The surface to be bound here is helical, and it mixes nonpolar side chains with both acidic and basic ones. A binder has to cover the greasy parts without burying a charge that has no partner, and its loops have to fit against a fairly rigid backbone. The target is a metal-sensing transcriptional repressor from an unclassified Leptolyngbya, and the binder is a 120-residue nanobody.

Target sequence: MKTPPTPHCPDHQRRLRAVVKRLVIELGHLEHSLADGLQDANIRAAATGLDTAIDCLNEHLANCRDRAAHRAA

Starting nanobody: QVQLVETGGGLVQAGGSLRLSCAASGNILTIYVMGWFRQAPGKQRELVAAITLLGKTKYADSVKGRFTISRDNTKGSVYLQMNSLKPEDTAVYYCAADNARGGYDDYDYWGRGTQVTVSS

Structure prediction before any mutation:
Amino acid sequence: MKTPPTPHCPDHQRRLRAVVKRLVIELGHLEHSLADGLQDANIRAAATGLDTAIDCLNEHLANCRDRAAHRAA
Amino acid sequence: QVQLVETGGGLVQAGGSLRLSCAASGNILTIYVMGWFRQAPGKQRELVAAITLLGKTKYADSVKGRFTISRDNTKGSVYLQMNSLKPEDTAVYYCAADNARGGYDDYDYWGRGTQVTVSS
């Protein structure tokens, strides 16, 4: 069963992908701090928050890509 | 750009184990999700397992409990431990990576694949 296309958002895709790239890099920095033995609840919460933000942006970008790709895949 | 190279495939008897490795090189600091896909002859490529930067995992139902994905963020490497292998696990296994998506079917970077054959 085919699903309907999601809304198209061409003007924001490149800017939002750049935002995701920056957030992934910053999440990597927080992950390094946690791995380096900084066991702080606030740092862990910040890393989780960044991961949530990345997931939300990725979901938005997936909906835009699906519309452009005609979700008949 | 990111290059992915798979190793560890081969021939194994049913019930056996294999460990696949994938080494990423290039601009790996922006890779959010890495995963393994497989494709058997005449079938569509399917997600086997994926793992995010923070270690969140997802598995195909057919491999849950038998396969384990892991990731070394400092090396940009991902691994797939495959236990209790069955003949239906026979496929070409592909490493894949993406910098903006945690989806199941639209990753930006792909390896060339490694053959896994499980004999009965």

Everything said here about structures and binding comes from computed predictions, with nothing measured. Numbering is sequential along each chain and follows no antibody scheme. Substitutions are always in the binder, and each round is compared with the parent sequence, the best design so far.

## Round 1: Y32->I, L54->Y, R101->F

These substitutions fall in CDR1, CDR2 and CDR3, respectively. The starting design has no reliable placement on the target, so the old residues have no assignable contacts. Due to the combined change, the predicted interaction is undermined. The variant cannot be placed reliably either, so contacts offer no explanation, and it is dropped.

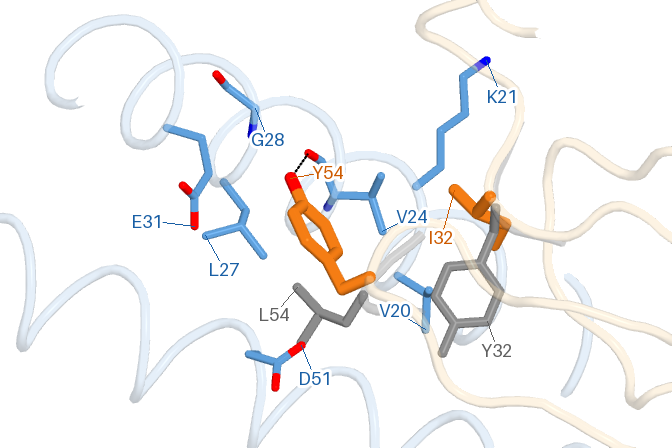
L54->Y and Y32->I, overlaid near target V24, L27, E31 and D51, with old side chains in gray, new ones in orange and target residues in blue. The close-ups each come from a single predicted structure, whose polar contacts are dashed; some don't hold up in repeat predictions, and the text doesn't count them.

## Round 2: R101->Q

Binder R101, still without a defined partner, becomes a neutral amide. After R101->Q, the binder is expected to bind as before. Its position remains uncertain, so removing this charge is apparently not enough. The parent sequence stays.

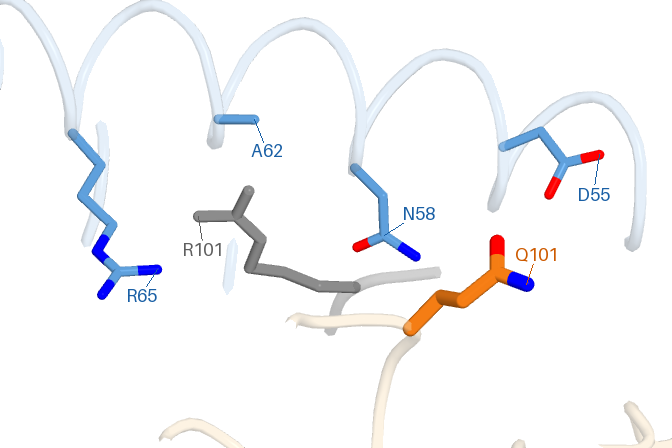
R101->Q with target D55, N58, A62 and R65.

## Round 3: T52->R, R101->S

CDR2 gains an arginine and CDR3 loses one, at positions with no established contacts. In simulations of the complex, this variant is predicted to bind more favorably than the parent sequence, which it replaces.

A defined interface appears. Binder R52 forms salt bridges with target D51 and D55 and lies against D55, while S101 only grazes target N58. These aspartates are one helical turn apart, a good spacing for a guanidinium group to reach both. That makes R52 a plausible anchor, though neither substitution is tested alone.

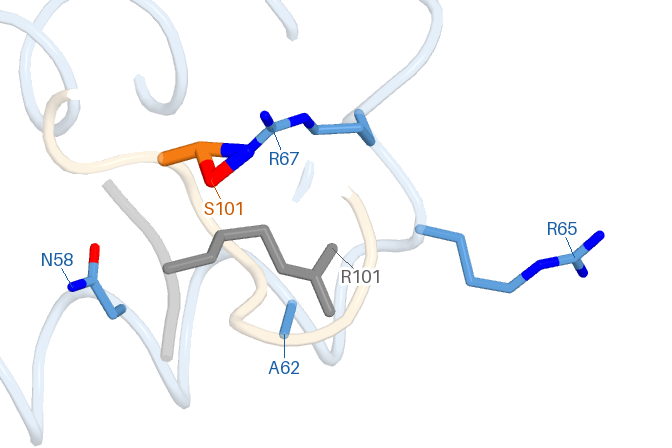
R101->S with target N58, A62, R65 and R67.

## Round 4: S101->G

Binder S101, lightly touching target N58, loses its side chain. The predicted outcome of S101->G is a more stable complex, and the glycine is carried forward.

G101 itself just brushes target R17, V20 and L61. The gains are next door: the binder's G102 backbone hydrogen-bonds to target R65, and binder Y104 rests against target D55 and N58. Glycine probably lets CDR3 settle closer to the helix.

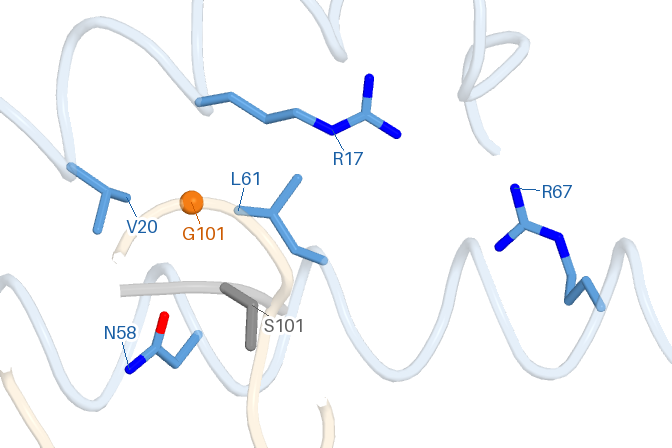
S101->G with target R17, V20, N58 and L61.

## Round 5: G103->S

Binder G103 in CDR3 skims target N58, L61, A62 and R65. Due to G103->S, the modelled interaction is badly undermined, and the parent sequence stays.

S103 keeps only a faint contact with A62. Binder Y32 gains contact with target L27, but binder A100 leaves target V24, and the G102 bond to R65 and a Y104 hydrogen bond to target D55 both disappear. The loop may need a backbone shape or a close approach that even serine disrupts.

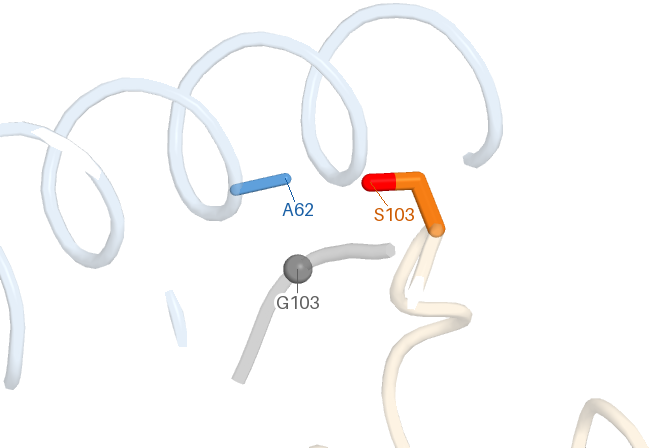
G103->S, overlaid beside target A62.

## Round 6: N99->D

Binder N99 in CDR3 hydrogen-bonds to target K21. After N99->D, the binder is predicted to bind about as tightly as before. D99 makes a salt bridge with the same lysine, but the extra attraction may be offset by the cost of stripping water from a charge. N99 is retained.

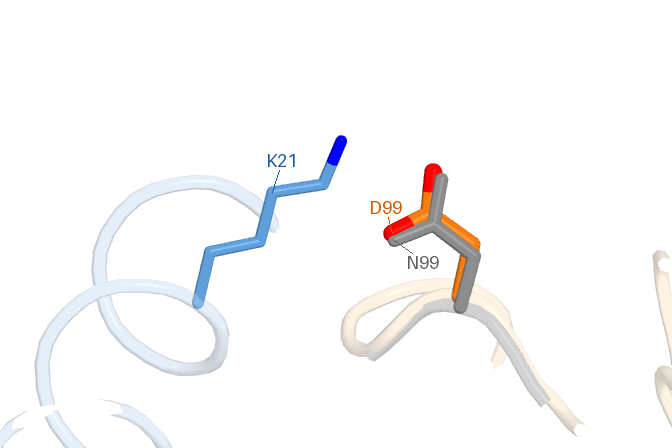
N99->D with target K21.

## Round 7: L29->V, I31->A, N99->Q

In CDR1, L29 lightly touches target V24 and I25, and I31 grazes V24. Binder N99 has its hydrogen bond to K21. In simulations, the triple variant is predicted to bind far less favorably than the parent sequence, and it is discarded.

V29 and A31 make no lasting contact, and Q99 trades the K21 bond for a slight touch on V24. Binder T30 leaves target I25, A100 leaves V24, and G102 loses R65. New contacts from binder Y32 to target L27 and from the G101 backbone to target N58 evidently do not compensate.

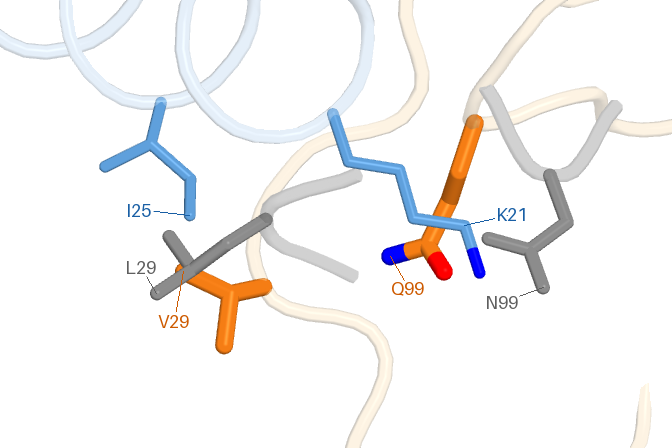
L29->V and N99->Q with target K21 and I25.

## Round 8: L29->V

Now binder L29, at the edge of target V24 and I25, is shortened alone. The computed outcome of L29->V is an essentially unchanged complex stability, so it is not adopted.

V29 sits against I25 and binder T30 against K21, while the L54 contact with target L27, the A100 contact with V24 and the G102 bond to R65 are lost. Since valine is tolerated, the previous result probably involves I31->A, N99->Q or the combination.

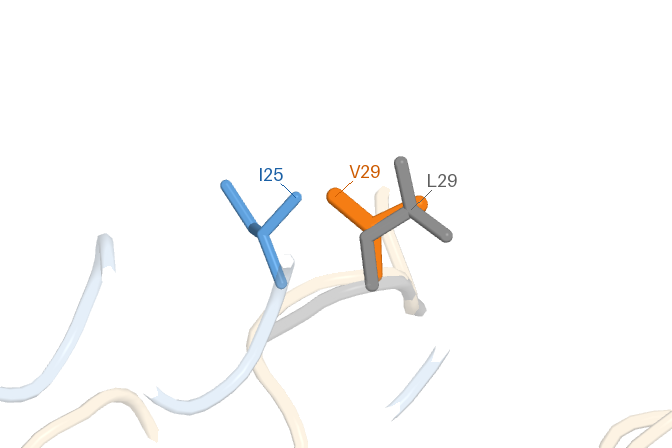
L29->V with target I25.

## Round 9: Y32->R, G103->E, D105->Y

Binder Y32 lies against target V24 and I54 and hydrogen-bonds to D51. G103 skims the target from N58 to R65, and D105 in CDR3 grazes R65. Due to these substitutions, the predicted interaction is severely undermined, and the parent sequence stays.

The binder no longer docks in a dependable way. A charge replacing the ring on a nonpolar patch could be responsible, as could a large side chain where serine was already too much.

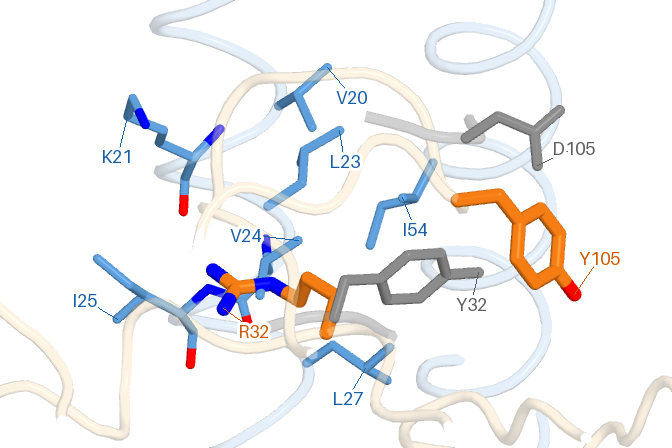
Y32->R and D105->Y, overlaid near target K21, V24, L27 and I54.

## Round 10: Y104->W

Binder Y104 contacts target D55, N58 and E59, hydrogen-bonding to D55 and, through its backbone, to R65. After Y104->W, the binder is expected to bind as before, and the tyrosine is kept.

W104 has no persistent target contact, G102 loses its bond to R65, and binder T30 gains contact with K21. The contacts do not explain the even result, though it suggests that those of Y104 are dispensable.

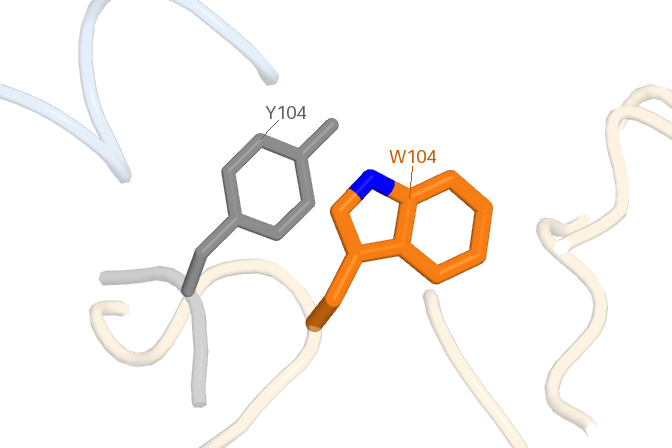
Y104->W in an overlay, with no target residue close enough to draw.

## Round 11: L29->R, D98->P, Y107->F

Binder L29 lightly touches target V24 and I25, while D98 and Y107 in CDR3 have no regular contact with the target. In simulations, this variant is predicted to bind more favorably, and it becomes the parent sequence.

R29 lies along target G28 and H32 and forms a salt bridge with E31. Binder Y32 adds target L27, the G101 backbone bonds to N58, and D105 meets A62. The T30 contact with I25, the A100 contact with V24 and the G102 bond to R65 are given up. Arginine suits this spot, with a long stem to cover the helix and a charged tip for the glutamate. However, P98 and F107, still away from the target, could contribute by shaping CDR3.

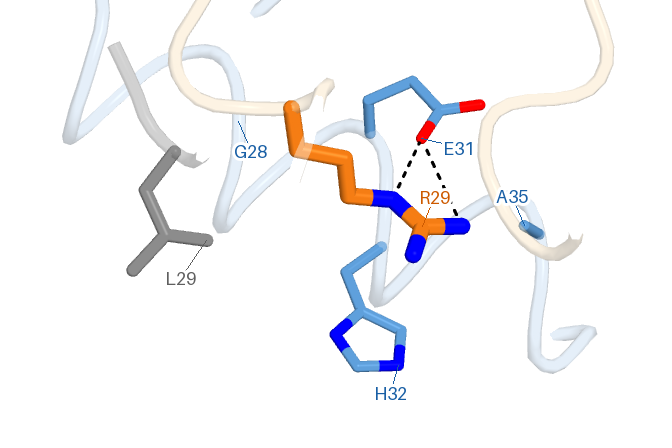
L29->R, overlaid near target G28, E31, H32 and A35.

## Round 12: L54->Y

Binder L54 in CDR2 nestles among target L27, E31, A47 and D51. The predicted outcome of L54->Y is a strongly destabilized complex, so leucine stays.

Y54 keeps these neighbours except A47 and hydrogen-bonds to E31, and binder D105 gains a salt bridge with target R17. But binder R29 loses G28, H32 and its E31 salt bridge. The ring probably fits the leucine's space poorly and shifts the binder, so the new bonds come at a high price.

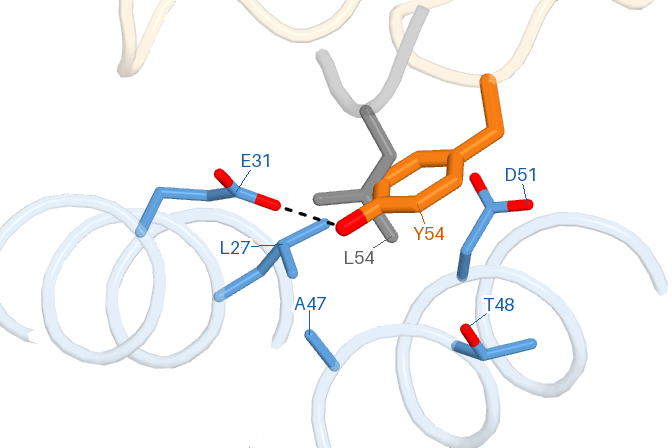
L54->Y with target L27, E31, A47 and D51.

## Round 13: Y32->R, G101->N

Binder Y32 now covers target V24, L27, D51 and I54, hydrogen-bonding to both the side chain and backbone of D51. The G101 backbone bonds to target N58. Due to this pair of substitutions, the modelled interaction is greatly undermined, and the pair is rejected.

No trustworthy docking remains. Arginine could in principle pair with D51, but it is a poor match for the surrounding nonpolar residues. Asparagine may also crowd CDR3, and the two effects cannot be separated.

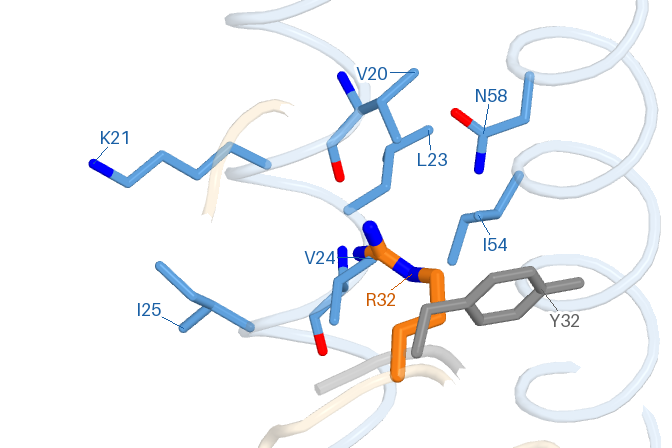
Y32->R, overlaid near target K21, V24, I54 and N58.

## Round 14: Y32->P, A100->N, G101->D

Binder Y32 and G101 have the contacts just described, and A100 in CDR3 rests against target K21. After these substitutions, the binder is expected to bind much more loosely, and the parent sequence stays.

Its placement again becomes uncertain. Proline supplies neither the aromatic surface nor the hydroxyl of tyrosine, and the other changes add polar bulk close to the target. Any of them might contribute.

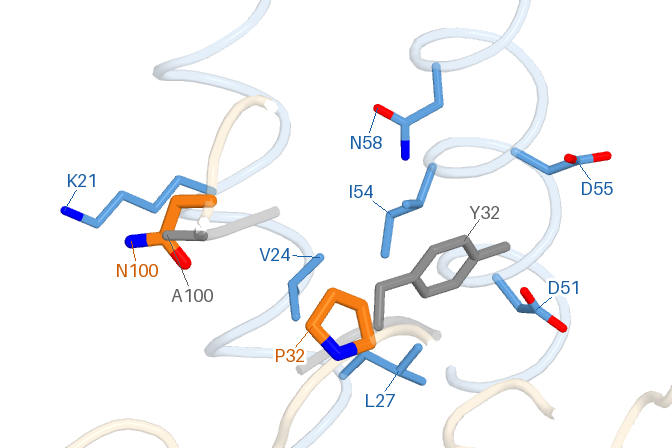
Y32->P and A100->N, overlaid near target K21, V24, L27 and D51.

## Round 15: T30->H

Binder T30 in CDR1 only brushes target V24. In simulations, the T30->H variant is predicted to bind about as favorably as the parent sequence. H30 leans on target I25 with no evident benefit, which suggests a tolerant position at the rim. Threonine is retained.

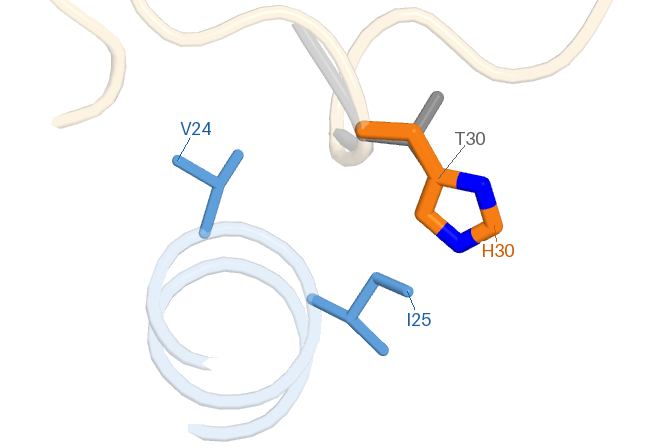
T30->H with target V24 and I25.

## Round 16: L54->I, G102->N, Y104->K

Binder L54 sits among target L27, E31, A47 and D51, while G102 grazes N58 and Y104 grazes D55. The computed outcome of these substitutions is a much less stable complex, and none is kept.

I54 has the same neighbours as leucine, and K104 lightly touches target N58, E59 and A62. N102 hydrogen-bonds to target R17 and, by its backbone, to R65, and the G101 backbone also reaches R17. Yet binder R29 again loses G28, E31 and H32. That loss, shared with round 12, may matter more than the added bonds, though it cannot be pinned on one substitution.

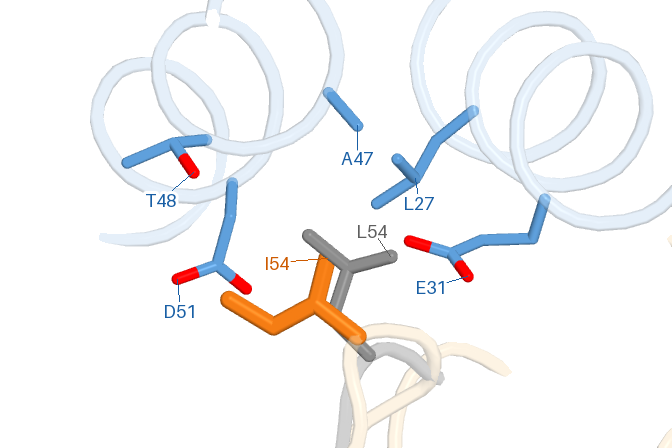
L54->I with target L27, E31, A47 and D51.

## Round 17: R52->N

Binder R52 forms salt bridges with target D51 and D55. Due to R52->N, the predicted interaction is undermined, and arginine stays.

N52 only hydrogen-bonds to D51, and binder K56 takes over the salt bridges to both aspartates. Meanwhile Y32 loses its bond to the D51 backbone, binder L53 leaves E31, and G101 loses N58. The acidic pair seems to call for a cation, and supplying it from position 52 probably keeps the other contacts better aligned.

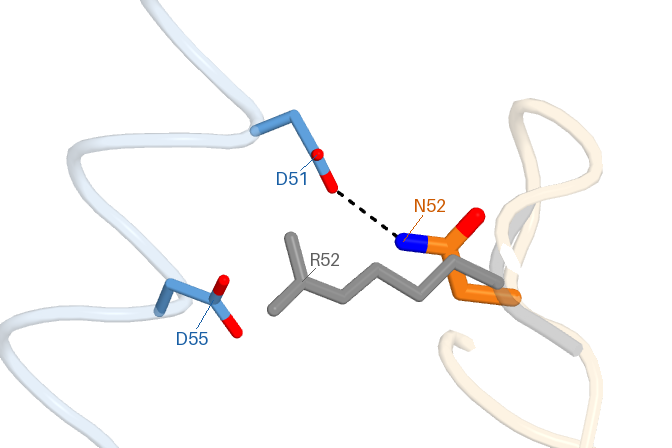
R52->N with target D51 and D55.

## What this target wants

The best design comes from round 11 and carries L29->R, T52->R, D98->P, R101->G and Y107->F. It has a confidently modelled interface and is predicted to bind far better than the start.

Final sequence: QVQLVETGGGLVQAGGSLRLSCAASGNIRTIYVMGWFRQAPGKQRELVAAIRLLGKTKYADSVKGRFTISRDNTKGSVYLQMNSLKPEDTAVYYCAAPNAGGGYDDFDYWGRGTQVTVSS

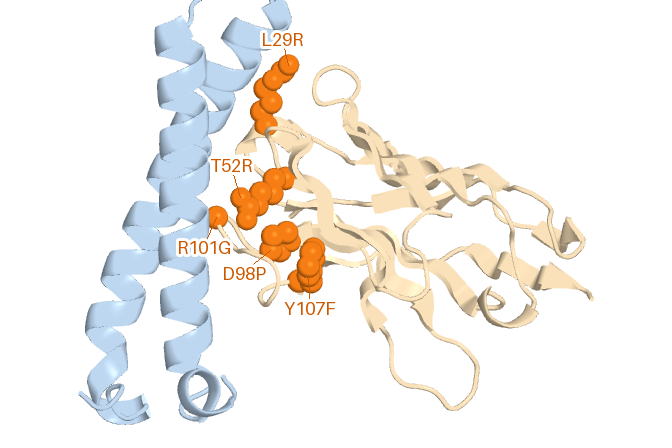
The final complex, with the target in pale blue, the binder in pale orange and side chains that differ from the start as orange spheres.

The predictions favor a nonpolar center flanked by matched charges. In the center, binder Y32 covers target V24, L27 and I54 while bonding to D51. Binder L53 lies against target L27, G28 and E31, and L54 fills the space by L27 and A47. Around them, long cationic side chains meet the target's acids: R52 at D51 and D55, and R29 at E31, which framework N73 also hydrogen-bonds.

In CDR3, the models favor glycine at 101 and 103, with the G101 backbone bonding to target N58. Binder A100 rests on target K21, D105 meets A62, and D106 forms a salt bridge with R65. Positions 30, 99 and 104 each tolerate a single substitution without gain.

The predictions argue against tyrosine at 54, a side chain at 103 and a short neutral residue at 52. Every variant that replaces Y32 also fares worse, although each carries other changes. A new hydrogen bond or salt bridge is a poor trade here when it comes with the loss of contacts that hold the loops in place.